Scientist: The target is an organomercurial lyase from Deinococcus, possibly just one domain of it, and the binder covers a surface made of helices, strands and the loops around them. Here are the starting sequences.

Target: MTTATSLPTELLKALGTDGTLTRTRLLQEAVSFTPTRHRVSTASGSVFYTHCTLDTLLLPLVLNEDVHVETTPPNTVRPIILDIQSGQVSGPEGTVISVPVRVDTGPVQQRFCPYSNAFVDREAYDAWAAQSPVSTQGLSLEDAQGWAVALVSQLTPESDDQDTSLGCC

Binder, a 70-residue minibinder: NRKLSASEFLEMQVAMGAYAKENGIVSEELKRVMEKYGISEEILEKVRKFMKKNGLTFAAFKKFYKKYLQ

The two are predicted to dock like this:
């Protein structure tokens, strides 16, 4: 089984080209064109939806911007509120973030993203995991943040012609 | 013209890309983006045609932006 510390590298390789991944590419993979259970509001006033809860932790690190997150557990209607300020996540005590134990072959949005969710506590996570067709592990907010930092630390710098600021002028 | 932050550019790309993908469905989010950035309905028709021809990719949208919006 892949450990939590090696999993960010495996996901990066699955999303990347020739084993590398840029900030721009990660943003494109993380952000959904349509509403999802995972809503991110940035300090600058932008709103994004992501494919999974882990993406909501990745986005502020890549954008270098504070965010407010509303991430709704599967089969529920009440969002869990997270705030990421200066790269530090806060949220309800006892929050558990699920992460698949490995990166399976196939499209990440089908094989990985549906199984990375937030739950109000360990009991809620355990109940969901018992029904999950994909083996997962449950991380604390602190460990999930460490996971996100580990992935972002491995991103390849943009070239001089690649616009990490996405400038228009 | 002020320089857009990475999040602002992504916001515009996502809203206009969704429009091009959905073949002309104008969402509430797209309306907000149009008002925020001064995007006309003429520009929406151009992005739809451009992205359909060049692909729904970040690189294609960046080319579109430089050509029509800077």
């Amino acid at each position: 089984m892949t450990t939590a510390t090696s999993l960010p590298t495996e996901l990066l390789k699955a999303l990347g080209t020739d084993g590398t991944l840029t900030r721009t590419r990660l943003l494109q993979e993380a952000v959904s064109f349509t509403p999802t259970r995972h809503r991110v509001s940035t300090a600058s006033g932008s709103v994004f939806y992501t494919h999974c809860t882990l993406d909501t932790l990745l986005l502020p690190l890549v954008l270098n911007e504070d965010v407010h997150v509303e991430t709704t557990p599967p089969n529920t209607v009440r969002p869990i509120i997270l705030d990421i300020q200066s790269g530090q996540v806060s949220g309800p005590e006892g929050t558990v973030i699920s992460v698949p134990v490995r990166v399976d072959t196939g499209p990440v949005q089908q094989r990985f993203c549906p199984y990375s969710n937030a739950f109000v506590d360990r009991e809620a996570y355990d109940a969901w995991a018992a029904q999950s067709p994909v083996s997962t592990q449950g991380l604390s907010l602190e460990d999930a943040q460490g996971w996100a930092v580990a992935l972002v630390s491995q991103l390849t710098p943009e070239s001089d012609d690649q616009d990490t600021s996405l400038g228009c002028c | 013209n002020r320089k857009l932050s990475a999040s602002e550019f992504l916001e515009m790309q996502v809203a206009m890309g969704a429009y091009a993908k959905e073949n002309g469905i104008v969402s509430e989010e797209l309306k907000r983006v149009m008002e925020k950035y001064g995007i006309s309905e003429e520009i929406l028709e151009k992005v739809r045609k451009f992205m359909k021809k060049n692909g729904l990719t970040f690189a294609a949208f960046k080319k579109f932006y430089k050509k029509y919006l800077q």

How do they meet?

Colleague: The structures and outcomes here all come from computer prediction, with nothing measured in an assay. In the binder's first helix, Ala6 and Phe9 rest on target Leu166, and Leu10 on target Leu27, Val31 and Phe48. Binder Ser7 hydrogen-bonds to target Ser44 and Glu65, and binder Glu11 to target Ser46. Binder Leu56 meets target Phe33, and binder Phe58 lies against target Thr24 and Gln28.

Scientist: What happens with the binder mutations Ala6→Ser and Glu11→Tyr, both in the first helix?

Colleague: Computed binding goes down from the starting design, and the binder has no reliable placement. Serine makes a nonpolar contact more polar, while tyrosine replaces the carboxylate-bearing side chain that bonds to target Ser46. Either could be responsible.

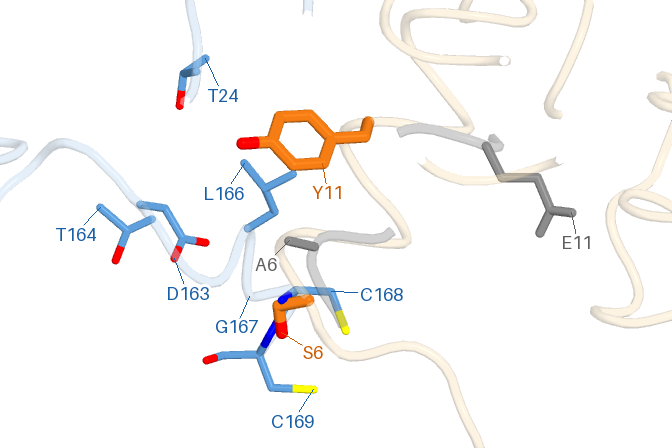
Ala6→Ser and Glu11→Tyr overlaid on the earlier pose near target Thr24 and Leu166, with old side chains gray, new ones orange and target residues blue. Here and below, any dashes link polar atoms that lie close in one sampled model; only those that persist from model to model count as bonds in the text.

Scientist: And Ala6→Leu alone?

Colleague: That is predicted to stabilize the complex greatly. Alanine touches target Leu166, whereas leucine reaches target Arg23, Leu27 and Leu63, probably filling hydrophobic space that a methyl group cannot. The backbone of binder Phe58 also gains a hydrogen bond to target Gln28. This becomes the best design so far, and the mutations that follow build on it.

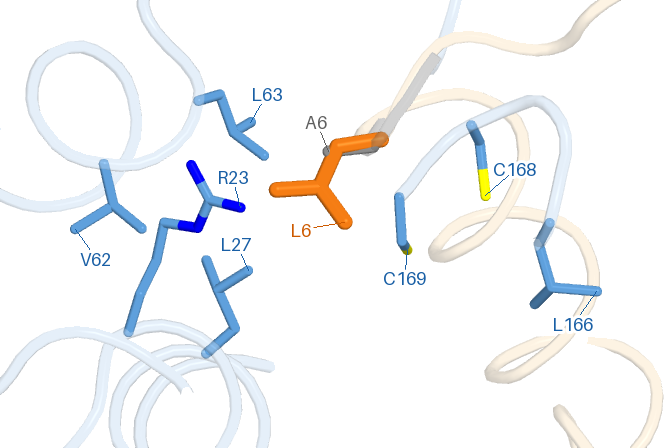
Ala6→Leu among target Arg23, Leu27, Leu63 and Leu166.

Scientist: What about Glu11→Leu?

Colleague: Computed binding drops sharply, leaving no dependable pose. Glutamate lies against target Ser46 and Phe48 and hydrogen-bonds to Ser46 and the Val47 backbone. Leucine cannot make those bonds, so this strand seems to need a polar partner.

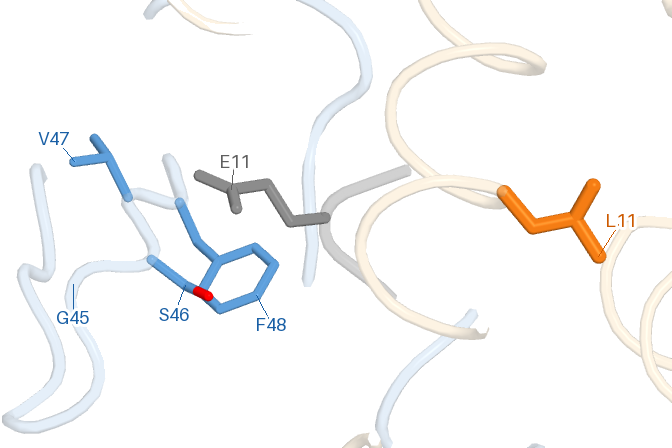
Glu11→Leu overlaid on the earlier pose beside target Ser46, Val47 and Phe48.

Scientist: Suppose we combine Leu10→Val and Ala18→Tyr in the first helix.

Colleague: The pair is predicted to destabilize the complex severely. Valine keeps leucine's contacts with target Leu27 and Phe48 and adds Val31. Tyrosine extends alanine's contact with target Phe33 to Thr34 and Pro35. Yet binder Phe58 loses its backbone bond to target Gln28, so touching more residues need not mean fitting better.

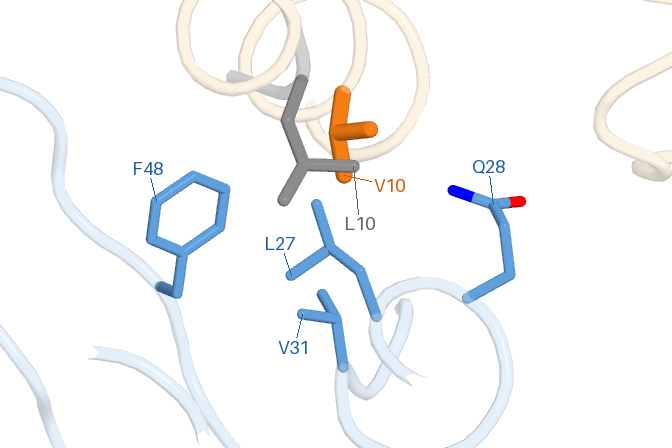
Leu10→Val with target Leu27, Gln28, Val31 and Phe48.

Scientist: How about Gln13→Tyr in that helix, with Leu56→Ser in a loop?

Colleague: Computed binding is essentially unchanged, so neither is kept. Tyrosine settles against target Phe33, which glutamine only grazes, and serine still meets that ring as leucine does. Binder Leu10 also picks up target Val31. An aromatic gain might offset a hydrophobic loss, or both mutations might matter little.

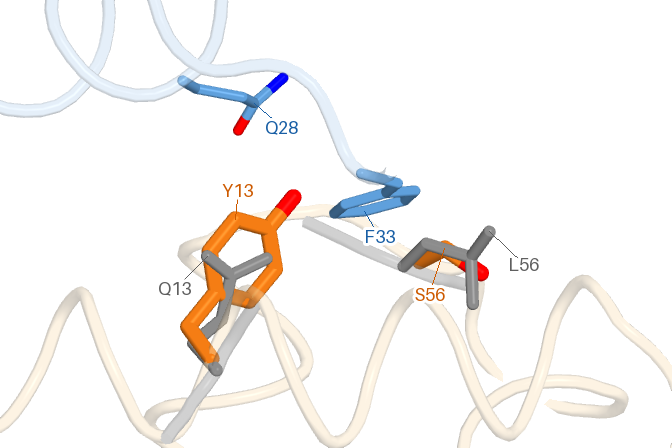
Gln13→Tyr and Leu56→Ser near target Gln28 and Phe33.

Scientist: What do Lys21→Glu in the first helix and Arg32→Leu in the second do?

Colleague: They bring computed binding far down, and the binder's position becomes uncertain. Lys21 brushes target Phe33, and Arg32 rests on target Val47. The mutations reverse one positive charge and remove another, but I cannot separate their effects.

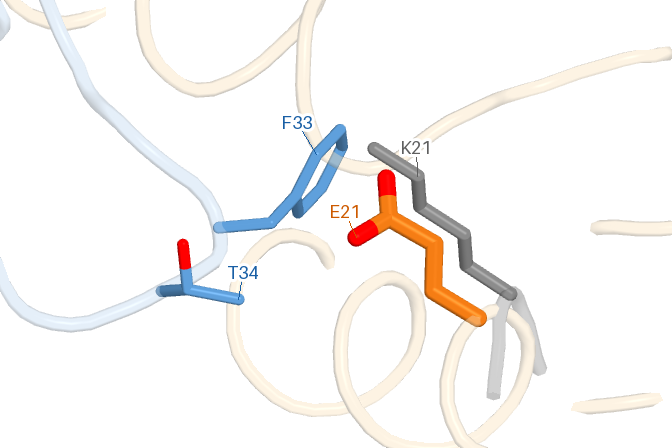
Lys21→Glu overlaid on the earlier pose beside target Phe33 and Thr34.

Scientist: And Leu10→Val by itself?

Colleague: It is predicted to destabilize the complex, though less than it does alongside Tyr18. Valine again touches target Val31 as well as Leu27 and Phe48, but its shorter, branched side chain may fill the space less well, and it is less suited to a helix. The comparison suggests that Tyr18 adds a cost of its own in that pair.

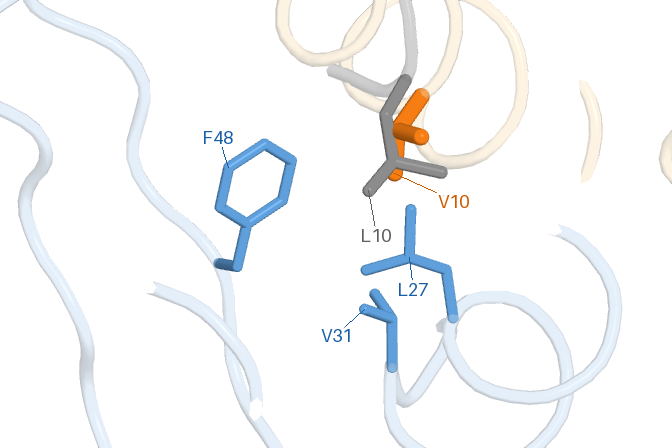
Leu10→Val facing target Leu27, Val31 and Phe48.

Scientist: What does Leu56→Lys do in the loop?

Colleague: Computed binding goes down. Both side chains lie against target Phe33, so the contacts don't explain it. Since a design with serine here holds level, the charge may be more of a problem than the loss of leucine.

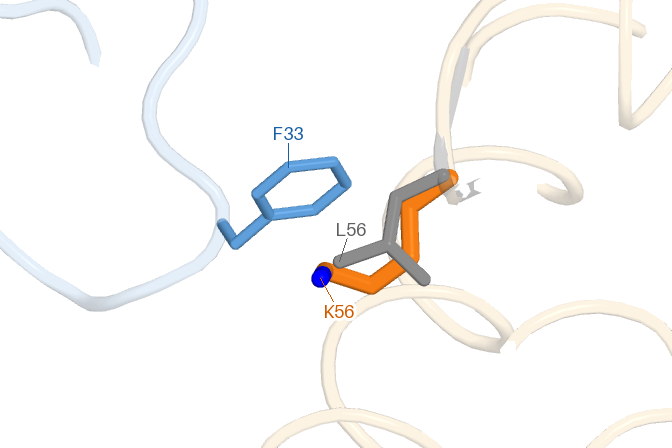
Leu56→Lys beside target Phe33.

Scientist: Take Leu4→Arg, just before the first helix.

Colleague: The predicted complex is much less stable, with no trustworthy pose. Leucine only skims target Gly167 and Cys168, too little to explain so large an effect. It may help support the binder's own structure in a way that charged arginine cannot.

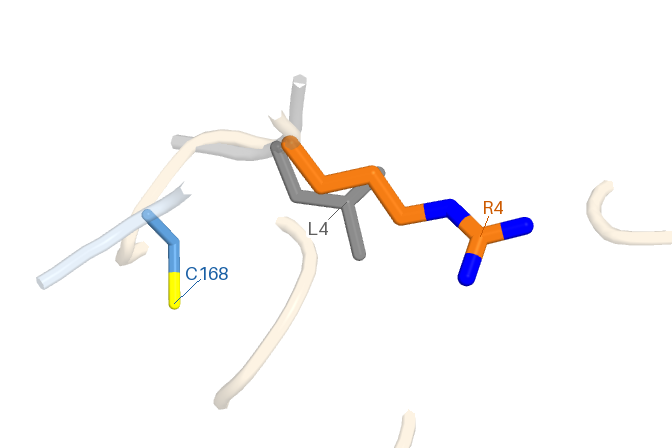
Leu4→Arg overlaid on the earlier pose near target Cys168.

Scientist: What about Ala18→Leu with the loop mutation Thr57→Tyr?

Colleague: Together they lower computed binding. Leucine adds target Thr34 to alanine's contact with Phe33, and tyrosine sits on target Gln28 just as threonine does. No lost contact accounts for the drop. Both designs that enlarge residue 18 fare worse, but each carries another mutation.

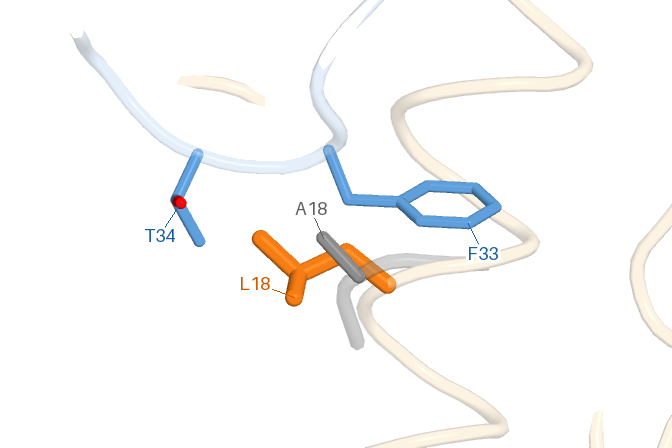
Ala18→Leu next to target Phe33 and Thr34.

Scientist: And Val14→Ile, in the first helix?

Colleague: Computed binding stays about where it is. Isoleucine covers target Val31 and Phe33 as valine does, so this nonpolar patch apparently accepts the extra carbon without rewarding it. Valine stays.

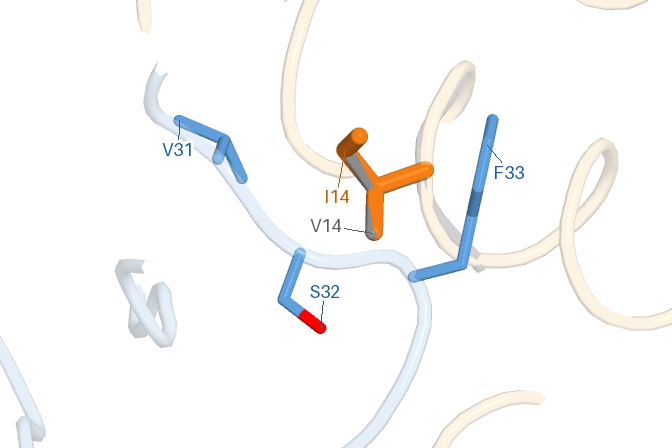
Val14→Ile against target Val31, Ser32 and Phe33.

Scientist: Back at position 6, what does Leu6→Arg give?

Colleague: A steep fall in computed binding. Arginine keeps target Leu63 but lets go of Arg23 and Leu27, and binder Phe58 loses its backbone bond to target Gln28. A positive charge is probably a poor match for a leucine-lined site with an arginine already at its edge.

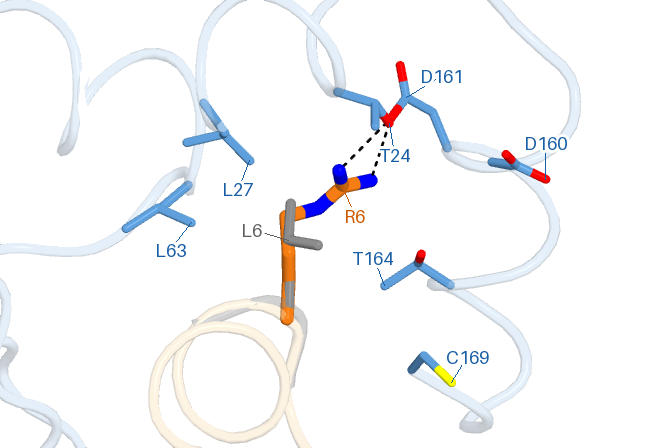
Leu6→Arg near target Thr24, Leu27 and Leu63.

Scientist: How about Leu6→Glu with Gln13→Lys?

Colleague: This design is predicted to destabilize the complex heavily, and it finds no convincing pose. Glutamate puts a charge where leucine nestles against target Leu27 and Leu63, while lysine replaces a light touch on target Phe33. The arginine result makes me suspect position 6, though Lys13 may contribute.

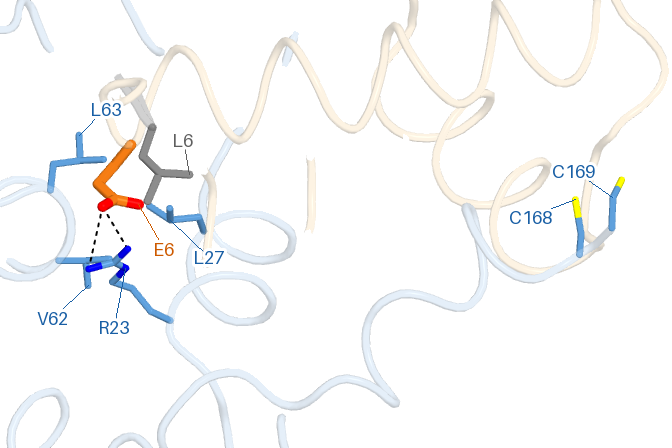
Leu6→Glu overlaid on the earlier pose among target Arg23, Leu27 and Leu63.

Scientist: What happens with Phe58→Asn, in the fourth helix?

Colleague: Computed binding plunges. Phenylalanine presses on target Thr24 and Cys169, with its backbone bonded to Gln28, whereas asparagine only grazes Thr24, Gln28 and Leu166. The binder shifts, pulling its Phe9 off target Leu166 and its Leu56 off target Phe33. The large ring seems to brace the wider interface.

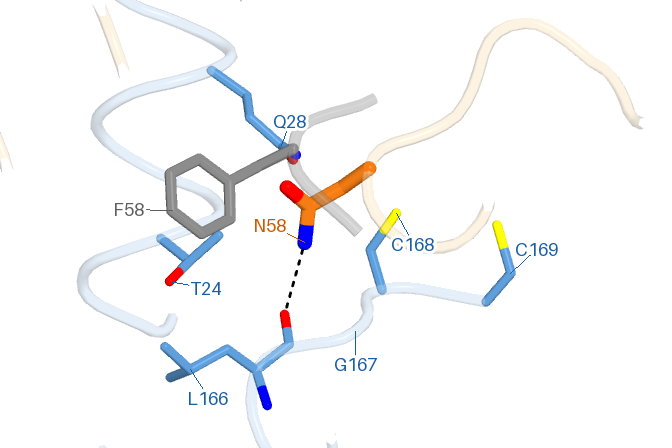
Phe58→Asn near target Thr24, Gln28 and Leu166.

Scientist: And Gln13→Tyr paired with Ala59→Glu in the fourth helix?

Colleague: Computed binding goes up, making this the best design so far, and both mutations carry forward. Tyrosine lies against target Gln28 and Phe33, offering a broader face than glutamine. Glu59 brushes target Thr24, where alanine has no lasting contact. Binder Lys62 trades target Leu166 for a hydrogen bond to Thr24, while binder Leu10 gains target Val31 and binder Gln70 gains target Gly167. Tyr13 brings no net gain when paired with Ser56, so I cannot credit either mutation alone.

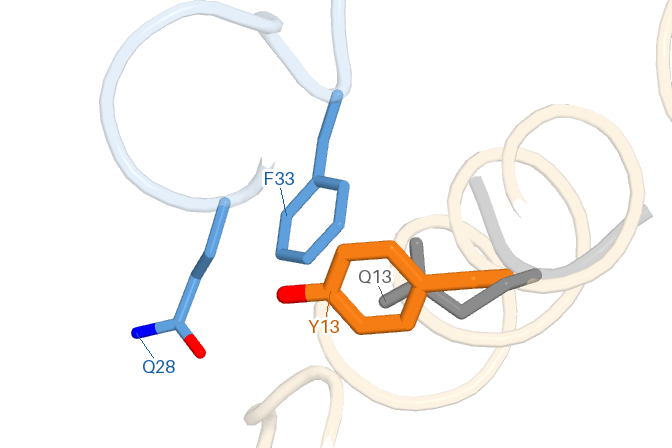
Gln13→Tyr beside target Gln28 and Phe33.

Scientist: On that background, what does Leu10→Trp do?

Colleague: Predicted stability hardly moves, so leucine stays. Tryptophan keeps target Leu27 and Phe48, gives up Val31 and reaches Thr24 and Gln28. The binder shifts, and its Glu11, Tyr13 and Lys36 gain hydrogen bonds to the target's Val47 backbone, Gln28 and Gly45 backbone, respectively. Meanwhile binder Thr57 leaves target Gln28, and binder Lys62 loses its bond to target Thr24. The gains and losses appear to cancel.

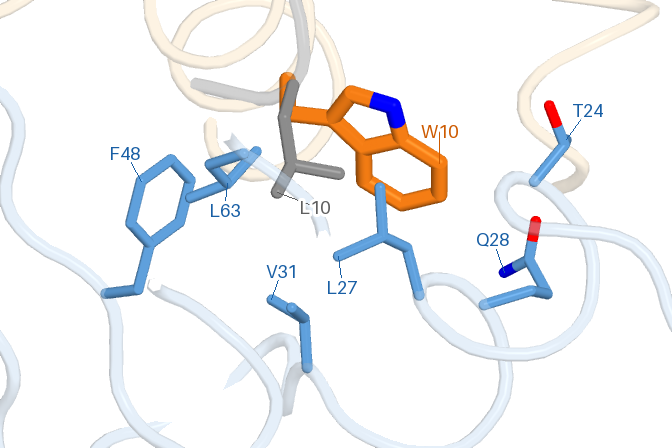
Leu10→Trp among target Thr24, Leu27, Gln28, Val31 and Phe48.

Scientist: What about Lys36→Asn, in the second helix?

Colleague: It is predicted to destabilize the complex drastically, and no clear pose emerges. Lysine makes only glancing contact with target Ser44, Gly45 and Ser46, which doesn't explain the size of the loss. Its length or positive charge may matter, since asparagine is shorter and neutral.

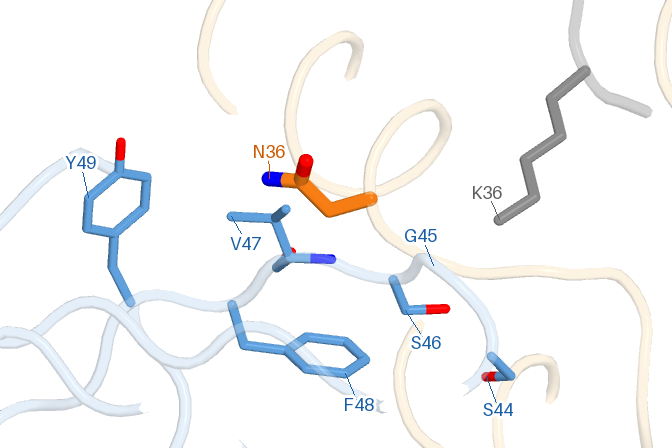
Lys36→Asn overlaid on the earlier pose near target Ser44, Gly45 and Ser46.

Scientist: And Leu6→Phe together with Glu8→Gln, in the first helix?

Colleague: Computed binding declines. Phenylalanine keeps target Leu27 but swaps Leu63 for Arg23, and glutamine loses glutamate's faint contact with target Ser46. Binder Leu10, Lys21 and Thr57 also come away from target Val31, Phe33 and Gln28, respectively. The rigid ring may fit less well than leucine, though Gln8 could share the blame.

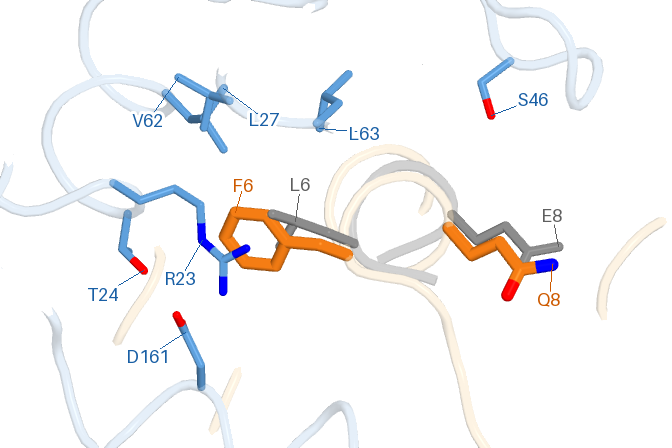
Leu6→Phe and Glu8→Gln with target Arg23, Leu27, Ser46 and Leu63.

Scientist: What comes of Phe9→Tyr in the first helix, with Leu56→Met?

Colleague: There is no real change in computed binding, and neither is kept. Phenylalanine rests on target Ser165, while tyrosine just reaches Gln162, and methionine touches target Phe33 more lightly than leucine. Binder Val14 gains target Phe48 as binder Gln70 loses target Gly167. These conservative swaps seem to be tolerated together.

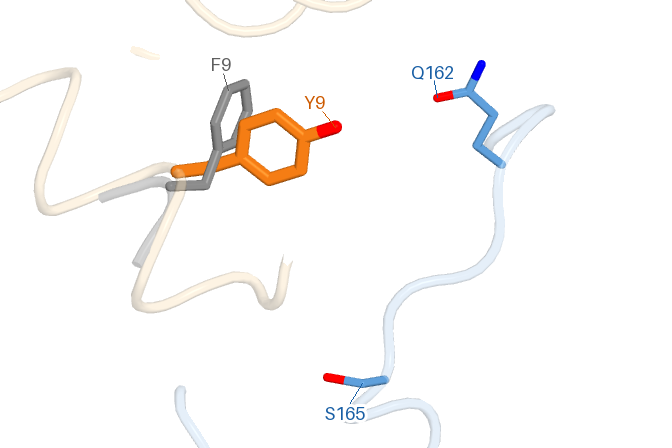
Phe9→Tyr near target Gln162 and Ser165.

Scientist: Which design is the best overall?

Colleague: The one carrying Ala6→Leu, Gln13→Tyr and Ala59→Glu. Its computed binding is far above that of the starting design, and its interface is predicted with confidence.

Final binder: NRKLSLSEFLEMYVAMGAYAKENGIVSEELKRVMEKYGISEEILEKVRKFMKKNGLTFEAFKKFYKKYLQ

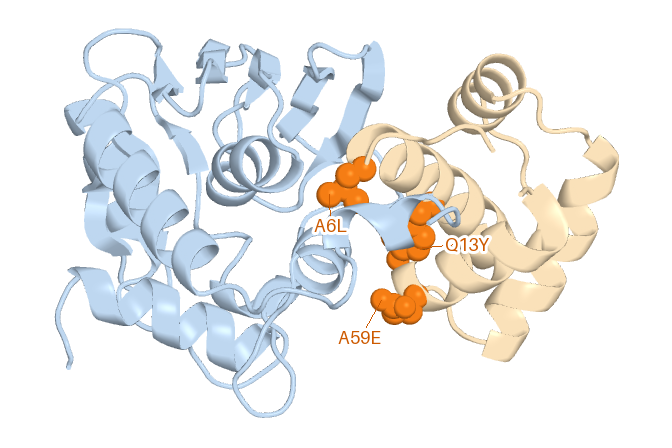
The whole final complex, with the target pale blue, the binder pale orange and the side chains that differ from the start as orange spheres.

Scientist: So what does this target want from a binder?

Colleague: The predictions favor a hydrophobic center with polar contacts beside it. Leucine at binder position 6, against target Leu27 and Leu63, gives the clearest gain. Position 10 suits leucine or tryptophan over target Leu27 and Phe48, and position 14 takes valine or isoleucine against target Val31 and Phe33. Binder Phe58 supplies a large ring on target Thr24 and Leu27, with a backbone bond to Gln28.

On the polar side, the predictions favor keeping binder Glu11 bonded to target Ser46. Binder Ser7 bonds to target Ser44 and Glu65, and binder Lys62 forms a hydrogen bond to target Thr24 and a salt bridge to Glu158, though neither position is varied. Tyr13, over target Gln28 and Phe33, is favored in combination with Glu59.

They argue against a charge at binder position 6, valine at 10, leucine at 11, lysine at 56 and a small polar residue at 58, and more tentatively against bulk at 18. They also favor keeping binder Leu4 and Lys36, where substitutions sharply lower computed binding even though the original side chains make only light contact with the target.